This lecture's target is the HNH endonuclease signature motif containing protein from Paenibacillaceae, and the binder is a 93-residue minibinder.

Target sequence: MVKRDRNKYYDENRRNKKAAAFYHSKEWISIRLTAMIRDNYLCQNCLDVKRFVNADVVDHTLPISLRWDLRLTLNNLRSLCHACHNAKTAEDKRRYE
Starting binder, the first parent sequence: SVNVSSEDLRRYLEELAELESKAVKQILAEDIDKEEVRSLAREALAIVRKAQGERKLREFKKSFPNYRNPTIKELRGIIGGAMFLVAEKLAAQ

Predicted starting complex, target first:
């Protein structure tokens, strides 16, 4: 149905705008720095296999699309390099979609 | 590998914690003193040499190819990596 498809588009666009606003928020910028300092600016997945690789991003272990309430929860944040983040993003799609 | 006492390794961890504090202060102040960053990196690398020896130091430097002139984020990683290596050696004693 055309109505149902249009509502899906509007809901997805609204969620995308909400996520974008969050990532520009002062709260996110502050807790991202806290997570990076906790993690020594090292990719935690690489460190688990005794490799020292600087982190590029702070990842939500449980994605904010699934657990908006944990978006600012430090235990749900993990510093990753781009390669590990890309792998985790692909895994999240398989696991939750 | 080098012959290092557990007491020395614990002292090295305390020294690395002080380097960590200095690096975090620069990050939080957003006021980077590049000469101090280079000095802190050299001190952390010297501790890796003392705790783990030249072979391990050479391997460690490969993870941080810009170790002579690191960014503040790279310095934080160098200090964190050094703490990991000293703690690993202490646990093995």
């Amino acid at each position: 149905m055309v109505k149902r498809d249009r509502n899906k588009y509007y809901d997805e666009n609204r969620r995308n705008k909400k996520a974008a606003a969050f990532y520009h928020s002062k709260e996110w910028i502050s807790i991202r720095l806290t997570a990076m300092i906790r993690d020594n600016y090292l990719c935690q997945n690489c460190l688990d296999v005794k490799r020292f690789v600087n982190a590029d991003v702070v990842d939500h272990t449980l994605p904010i699309s699934l657990r908006w309430d944990l978006r600012l929860t430090l235990n749900n944040l993990r510093s990753l390099c781009h390669a590990c983040h890309n792998a985790k993003t692909a895994e999240d799609k398989r696991r939750y979609e | 590998s080098v012959n290092v006492s557990s007491e020395d390794l614990r002292r090295y961890l305390e020294e690395l914690a002080e380097l960590e504090s200095k690096a975090v202060k620069q990050i939080l102040a957003e006021d980077i003193d590049k000469e101090e960053v280079r000095s802190l990196a050299r001190e952390a690398l010297a501790i890796v040499r003392k705790a783990q020896g030249e072979r391990k130091l050479r391997e460690f430097k490969k993870s941080f190819p810009n170790y002579r002139n690191p960014t503040i984020k790279e310095l934080r990683g160098i200090i964190g990596g050094a703490m990991f290596l000293v703690a690993e050696k202490l646990a093995a004693q």

Every structure and every binding effect below is computed, not measured, and would need experiments to confirm it.

## Candidate 1: A46R, S63Y, I72V

This candidate makes three edits to the binder: A46R in helix 2, S63Y in helix 3 and I72V in helix 4. By the model, it is more likely to bind than the starting design. Positions 46 and 72 have no lasting contact with the target before or after. At 63, the small serine rests against the target's F52, while tyrosine covers both F52 and R51. The larger aromatic surface probably helps, though the three edits are not separated. All three are carried forward into the new parent sequence.

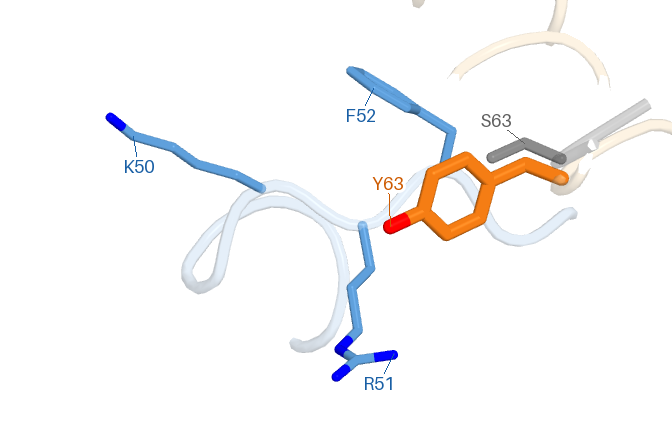
Close-up of S63Y, with the old side chain in gray, the new one in orange and the target's K50, R51 and F52 in blue. Throughout, dashed lines are the polar contacts of just the one model drawn; some don't hold up in repeat predictions, and the text doesn't count them.

## Candidate 2: F64L

The single edit F64L falls in a binder loop. The candidate is expected to be a much weaker binder, and the parent sequence stays as it was. In the parent, F64 lies against the target's F52, one aromatic ring near another. With leucine, the model finds no dependable placement, so there are no new contacts to interpret. Losing the aromatic ring may contribute, but the contacts alone do not explain so large a drop.

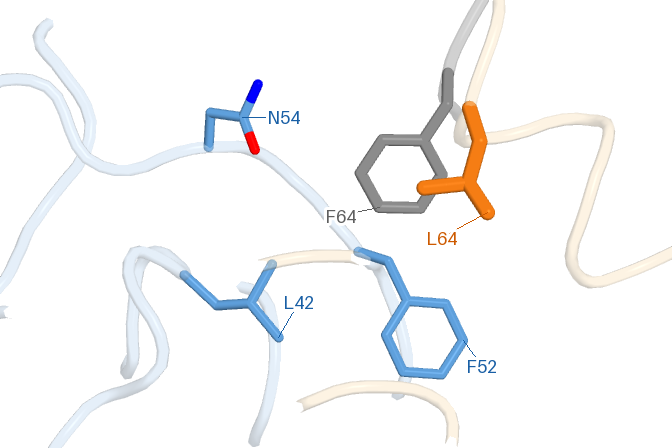
Close-up of F64L with the target's L42, F52 and N54.

## Candidate 3: E20M, F64W, E74D

Here E20M in helix 1 and E74D in helix 4 join F64W in the loop. The modelled interaction gets weaker, so none of the edits is kept. The new side chains do find partners: M20 reaches the target's Y41, and W64 touches L42, F52 and N54, where F64 met only F52. D74 keeps the same marginal contact with N54 that E74 had. Elsewhere, however, V24 loses I37, while I27 and K73 both lose Y41. One reading is that the bulkier side chains gain their contacts at the expense of others, but the edits cannot be judged separately.

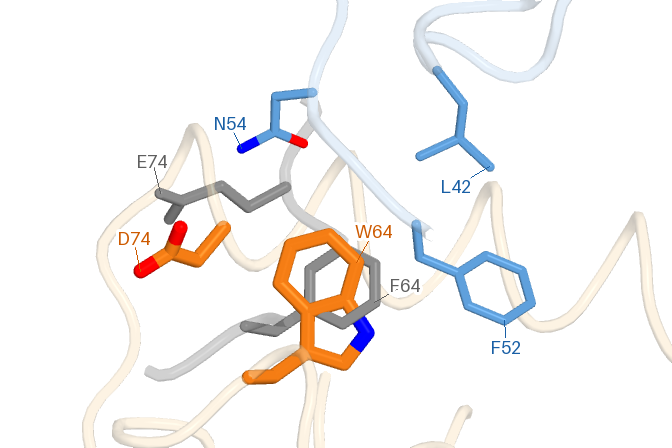
Close-up of F64W and E74D with the target's L42, F52 and N54.

## Candidate 4: F64A, E74R, R76G

This candidate combines F64A in the loop with E74R and R76G in helix 4. It is expected to reduce affinity greatly, and the parent sequence is unchanged. In the parent, F64 rests on the target's F52, E74 grazes N54, and R76 hydrogen-bonds to N40 and to the backbone of I37 while lying against N40 and Y41. The model cannot place the edited binder reliably. Alanine and glycine remove most of two contacting side chains, a plausible cause, but the share of each edit is unknown.

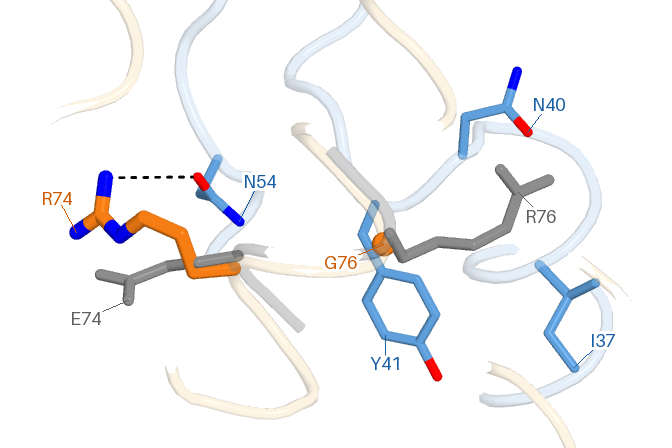
Close-up of R76G and E74R with the target's I37, N40, Y41 and N54.

## Candidate 5: Y63K

Only helix 3 changes here, through Y63K. By the model, this candidate is much less likely to bind, and the tyrosine stays in the parent sequence. Y63 covers the target's R51 and F52; with lysine, no trustworthy binding pose emerges. A likely reason is that lysine gives up the aromatic ring and brings a positive charge close to R51, which is also positive.

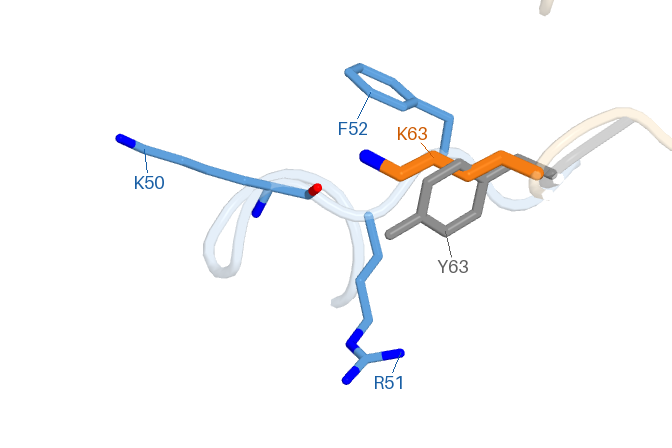
Close-up of Y63K, laid onto the earlier design's pose, with the target's K50, R51 and F52.

## Candidate 6: F84L

F84L is a single edit in helix 4. The candidate is expected to be a weaker binder, so phenylalanine remains. F84 touches three target residues: L47, K50 and F52. Leucine keeps only L47. It is still hydrophobic, but smaller and not aromatic, which probably accounts for the lost contact with K50 and F52.

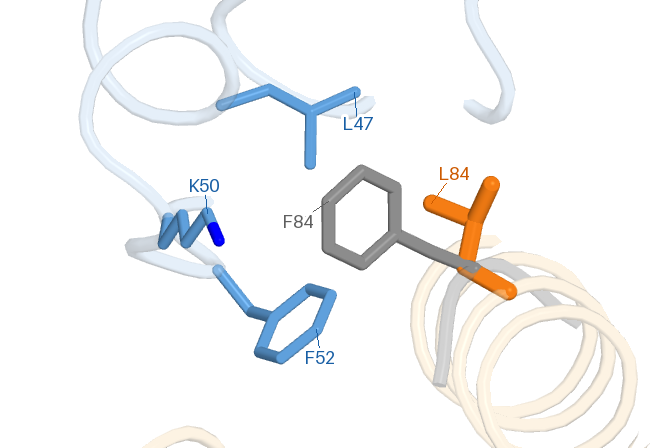
Close-up of F84L with the target's L47, K50 and F52.

## Candidate 7: E20N, E30G, E74Q

Three glutamates are replaced: E20N in helix 1, E30G in a loop and E74Q in helix 4. The edits are expected to enhance affinity, and all three enter the parent sequence. The direct contacts hardly move. Position 20 still just grazes the target's N40, position 74 still grazes N54, and position 30 has no lasting contact. The one gain is that the binder's K73 now also lies against N54. That is too little to explain the improvement, and no single edit can take the credit.

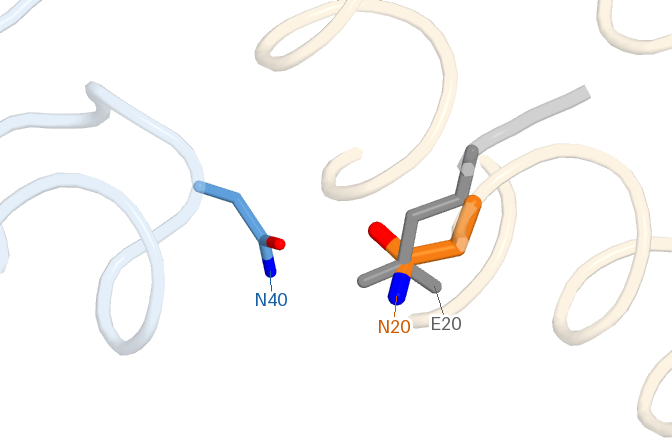
Close-up of E20N with the target's N40.

## Candidate 8: R76M

R76M, in helix 4, is tested alone. By the model, this candidate is much more likely to bind, and M76 joins the parent sequence. Arginine's hydrogen bonds to the target's N40 and to the backbone of I37 disappear. In their place, methionine lies against I37, N40 and Y41, and its own backbone hydrogen-bonds to N40. N20 also gains a hydrogen bond to N40, while K73 loses its contact with N54 and a hydrogen bond to the backbone of A55. An uncharged, hydrophobic side chain probably suits the surface of I37 and Y41 better than arginine does.

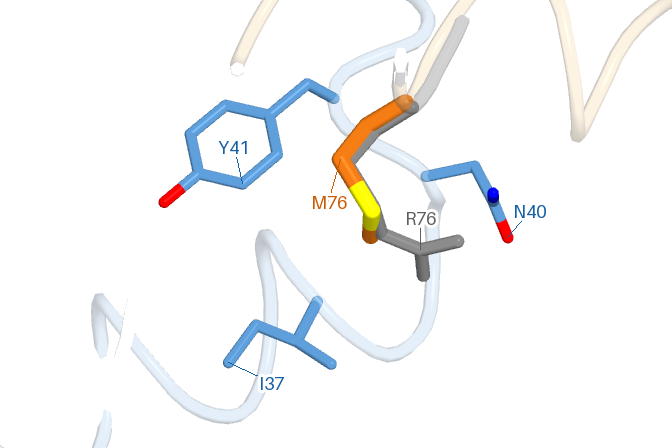
Close-up of R76M with the target's I37, N40 and Y41.

## Candidate 9: Q74E, G80R, F84Y

All three edits lie in helix 4: Q74E, G80R and F84Y. The modelled interaction gets weaker, and the parent sequence stands. R80 gains contact with the target's N40, L42 and L47, where glycine only grazed the first two. Y84 keeps K50 and F52 but loses L47, and K73 loses its backbone hydrogen bond to N54. E74 grazes N54 just as Q74 did. The added hydroxyl at 84 may sit less well beside hydrophobic L47, but the edits are not separated.

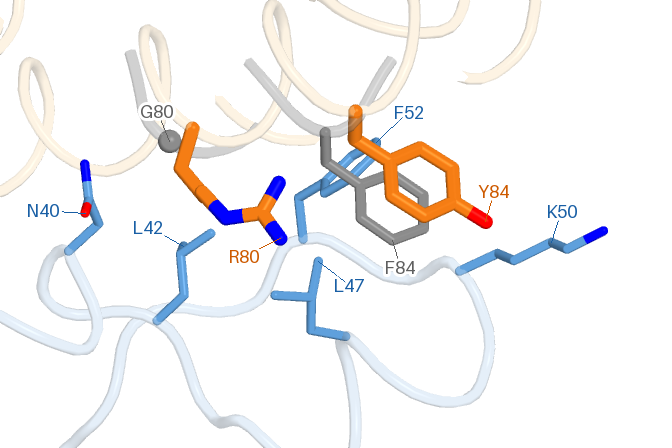
Close-up of F84Y and G80R with the target's N40, L42, L47, K50 and F52.

## Candidate 10: V24L, G80S, F84Y

V24L in helix 1 is combined with G80S and F84Y in helix 4. The result is expected to be a much weaker binder, and nothing is carried forward. In the parent, V24 meets the target's I37, G80 grazes N40 and L42, and F84 covers L47, K50 and F52. The edited binder has no reliable modelled pose. Each change looks modest on paper, and the contacts do not show which one does the damage.

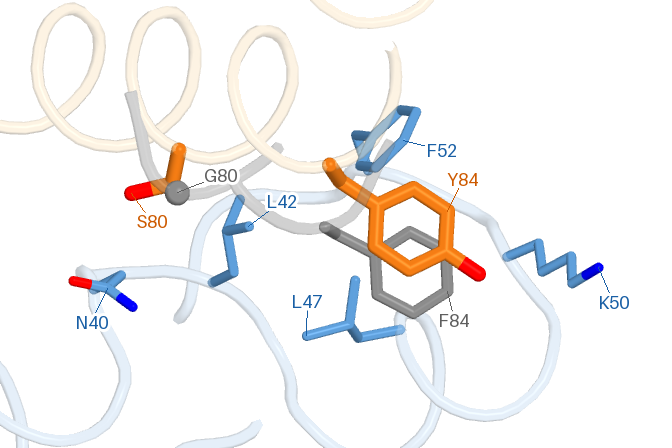
Close-up of F84Y and G80S with the target's N40, L42, L47, K50 and F52.

## Candidate 11: F60Y

F60Y adds a hydroxyl to an aromatic residue in helix 3. Predicted affinity is essentially unchanged, and the parent sequence keeps F60. Both side chains rest against the target's F52, and the binder's E88 additionally lies against K50. Because tyrosine preserves the aromatic ring, a neutral result is reasonable.

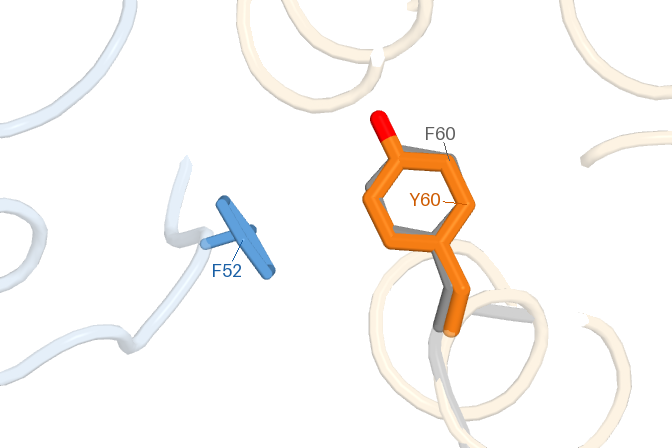
Close-up of F60Y with the target's F52.

## Candidate 12: I27L

In helix 1, I27L exchanges one hydrophobic side chain for another of the same size. By the model, the candidate is about as likely to bind as before, and I27 stays. Isoleucine touches the target's Y41; leucine touches Y41 and I37. The extra contact brings no visible benefit, perhaps because the chemistry is so similar.

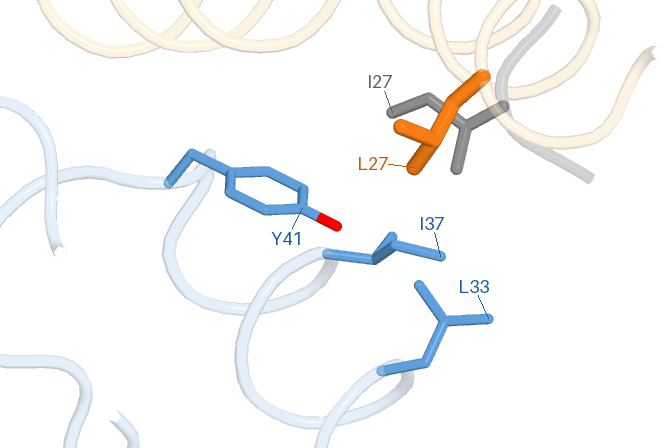
Close-up of I27L with the target's L33, I37 and Y41.

## Candidate 13: I27V, F64L, K73E

This candidate joins I27V in helix 1, F64L in the loop and K73E in helix 4. It is expected to bind about as well as the parent sequence, which is retained. V27 touches the target's I37 as well as Y41. L64 loses lasting contact with F52. E73 keeps both of K73's contacts, against Y41 and through a backbone hydrogen bond to N54, a bond that does not use the side chain. F64L alone was far more harmful in the earlier parent; whether the newer parent or the accompanying edits make it tolerable here is unresolved.

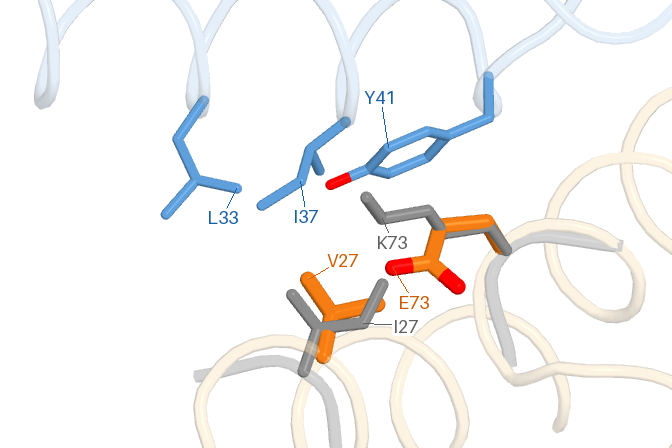
Close-up of I27V and K73E with the target's L33, I37 and Y41.

## Candidate 14: A44Q, F84Y, L85A

A44Q in helix 2 accompanies F84Y and L85A in helix 4. The combination is expected to reduce affinity greatly, and it is set aside. A44 has no lasting target contact, F84 covers the target's L47, K50 and F52, and L85 also meets F52. No dependable pose is found for the edited binder. Cutting leucine down to alanine removes hydrophobic surface facing F52, a possible factor, but the three effects remain entangled.

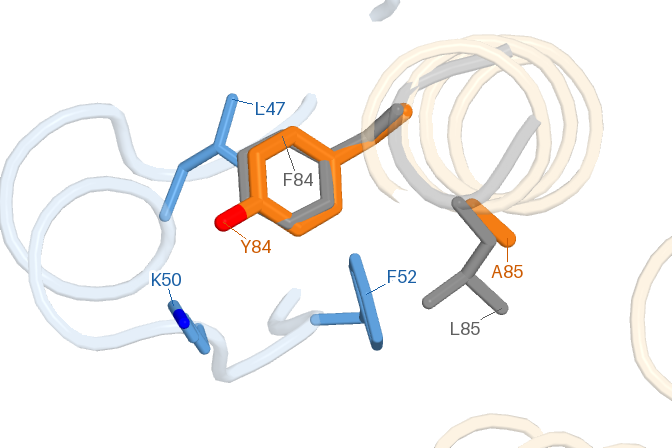
Close-up of F84Y and L85A, laid onto the earlier design's pose, with the target's L47, K50 and F52.

## Candidate 15: G77Y, F84W, E88W

Three large aromatic residues enter helix 4: G77Y, F84W and E88W. By the model, the candidate is less likely to bind, and the parent sequence remains. Y77 reaches the target's Y41 and N54, but glycine's backbone hydrogen bond with N40 is gone. W84 keeps only L47. W88 meets L47, K50 and F52 but gives up the salt bridge with K50. I27, Y63 and K73 lose contacts too. The added bulk probably disturbs the existing fit, though no one edit can be blamed.

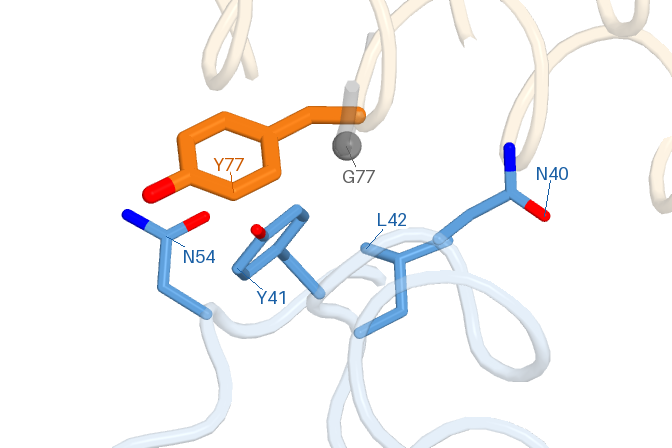
Close-up of G77Y with the target's N40, Y41, L42 and N54.

## Candidate 16: E88D

E88D shortens an acidic side chain in helix 4. The predicted strength of binding stays about the same, and E88 is kept. Glutamate and aspartate both form a salt bridge with the target's K50. The retained negative charge fits the neutral outcome.

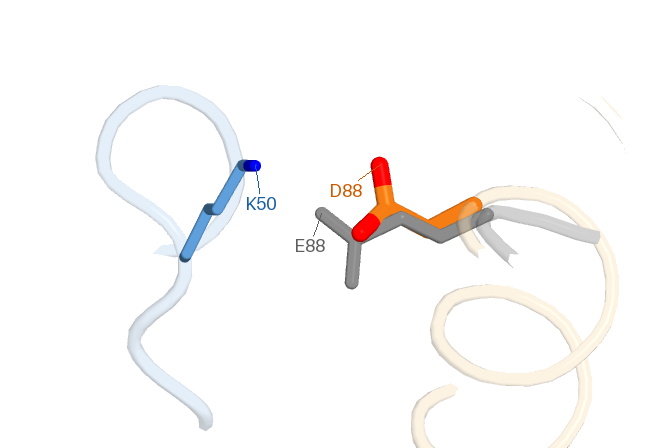
Close-up of E88D with the target's K50.

## Candidate 17: L28V, Y63T, L85A

L28V in helix 1, Y63T in helix 3 and L85A in helix 4 are tried together. The candidate is expected to be a weaker binder, so the parent sequence is left alone. T63 still meets the target's F52 but loses R51, and A85 loses its lasting contact with F52. V28 grazes I37 only, where L28 also grazed L33. K73's backbone hydrogen bond to N54 disappears, while E88 gains contact with K50. Reduced side-chain surface around F52 is a likely contributor, not a proven one.

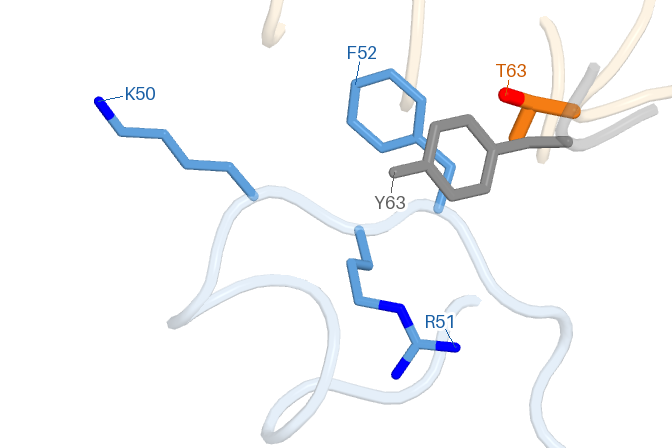
Close-up of Y63T with the target's K50, R51 and F52.

## The overall best

The strongest predicted binder is the parent sequence set by R76M, which also carries A46R, S63Y, I72V, E20N, E30G and E74Q. It is expected to bind much better than the starting design.

Final binder: SVNVSSEDLRRYLEELAELNSKAVKQILAGDIDKEEVRSLAREALRIVRKAQGERKLREFKKYFPNYRNPTVKQLMGIIGGAMFLVAEKLAAQ

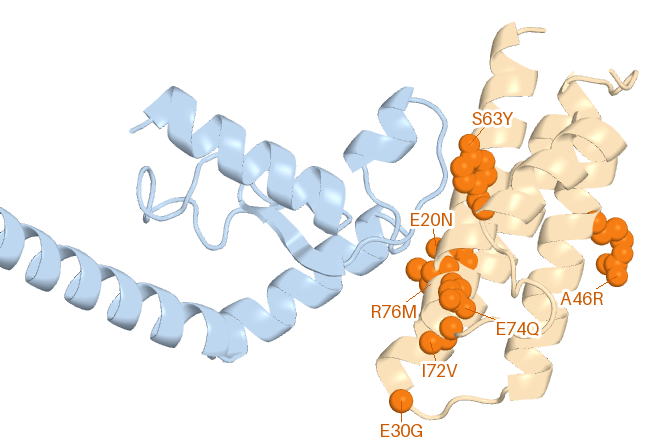
The whole final complex, with the target in pale blue, the binder in pale orange and the side chains that differ from the start as orange spheres.

## What this target wants from a binder

The predictions favor a hydrophobic, largely aromatic surface around the target's F52, supplied by F60, Y63, F64, F84 and L85. Position 60 accepts phenylalanine or tyrosine. Position 63 favors tyrosine; lysine is strongly disfavored, and threonine appears only in a weaker combination. At 84, phenylalanine is preferred to leucine, while tyrosine and tryptophan occur only in weaker combinations. Leucine at 85 looks worth keeping, though alanine was never tested alone. Position 64 is less settled: leucine is very harmful in one parent and tolerated, with other edits, in a later one.

Around I37, N40 and Y41, the clearest single lesson is methionine at 76 rather than arginine. Position 27 accepts isoleucine or leucine, and V24 supplies a further hydrophobic contact with I37. G77 offers N40 a backbone hydrogen bond, and N20 adds another bond to N40.

K50 favors an acidic partner at 88, either glutamate or aspartate. The predictions advise against positive charge at 63, beside R51, and urge caution with bulky additions along helix 4, where new contacts can come with the loss of old ones.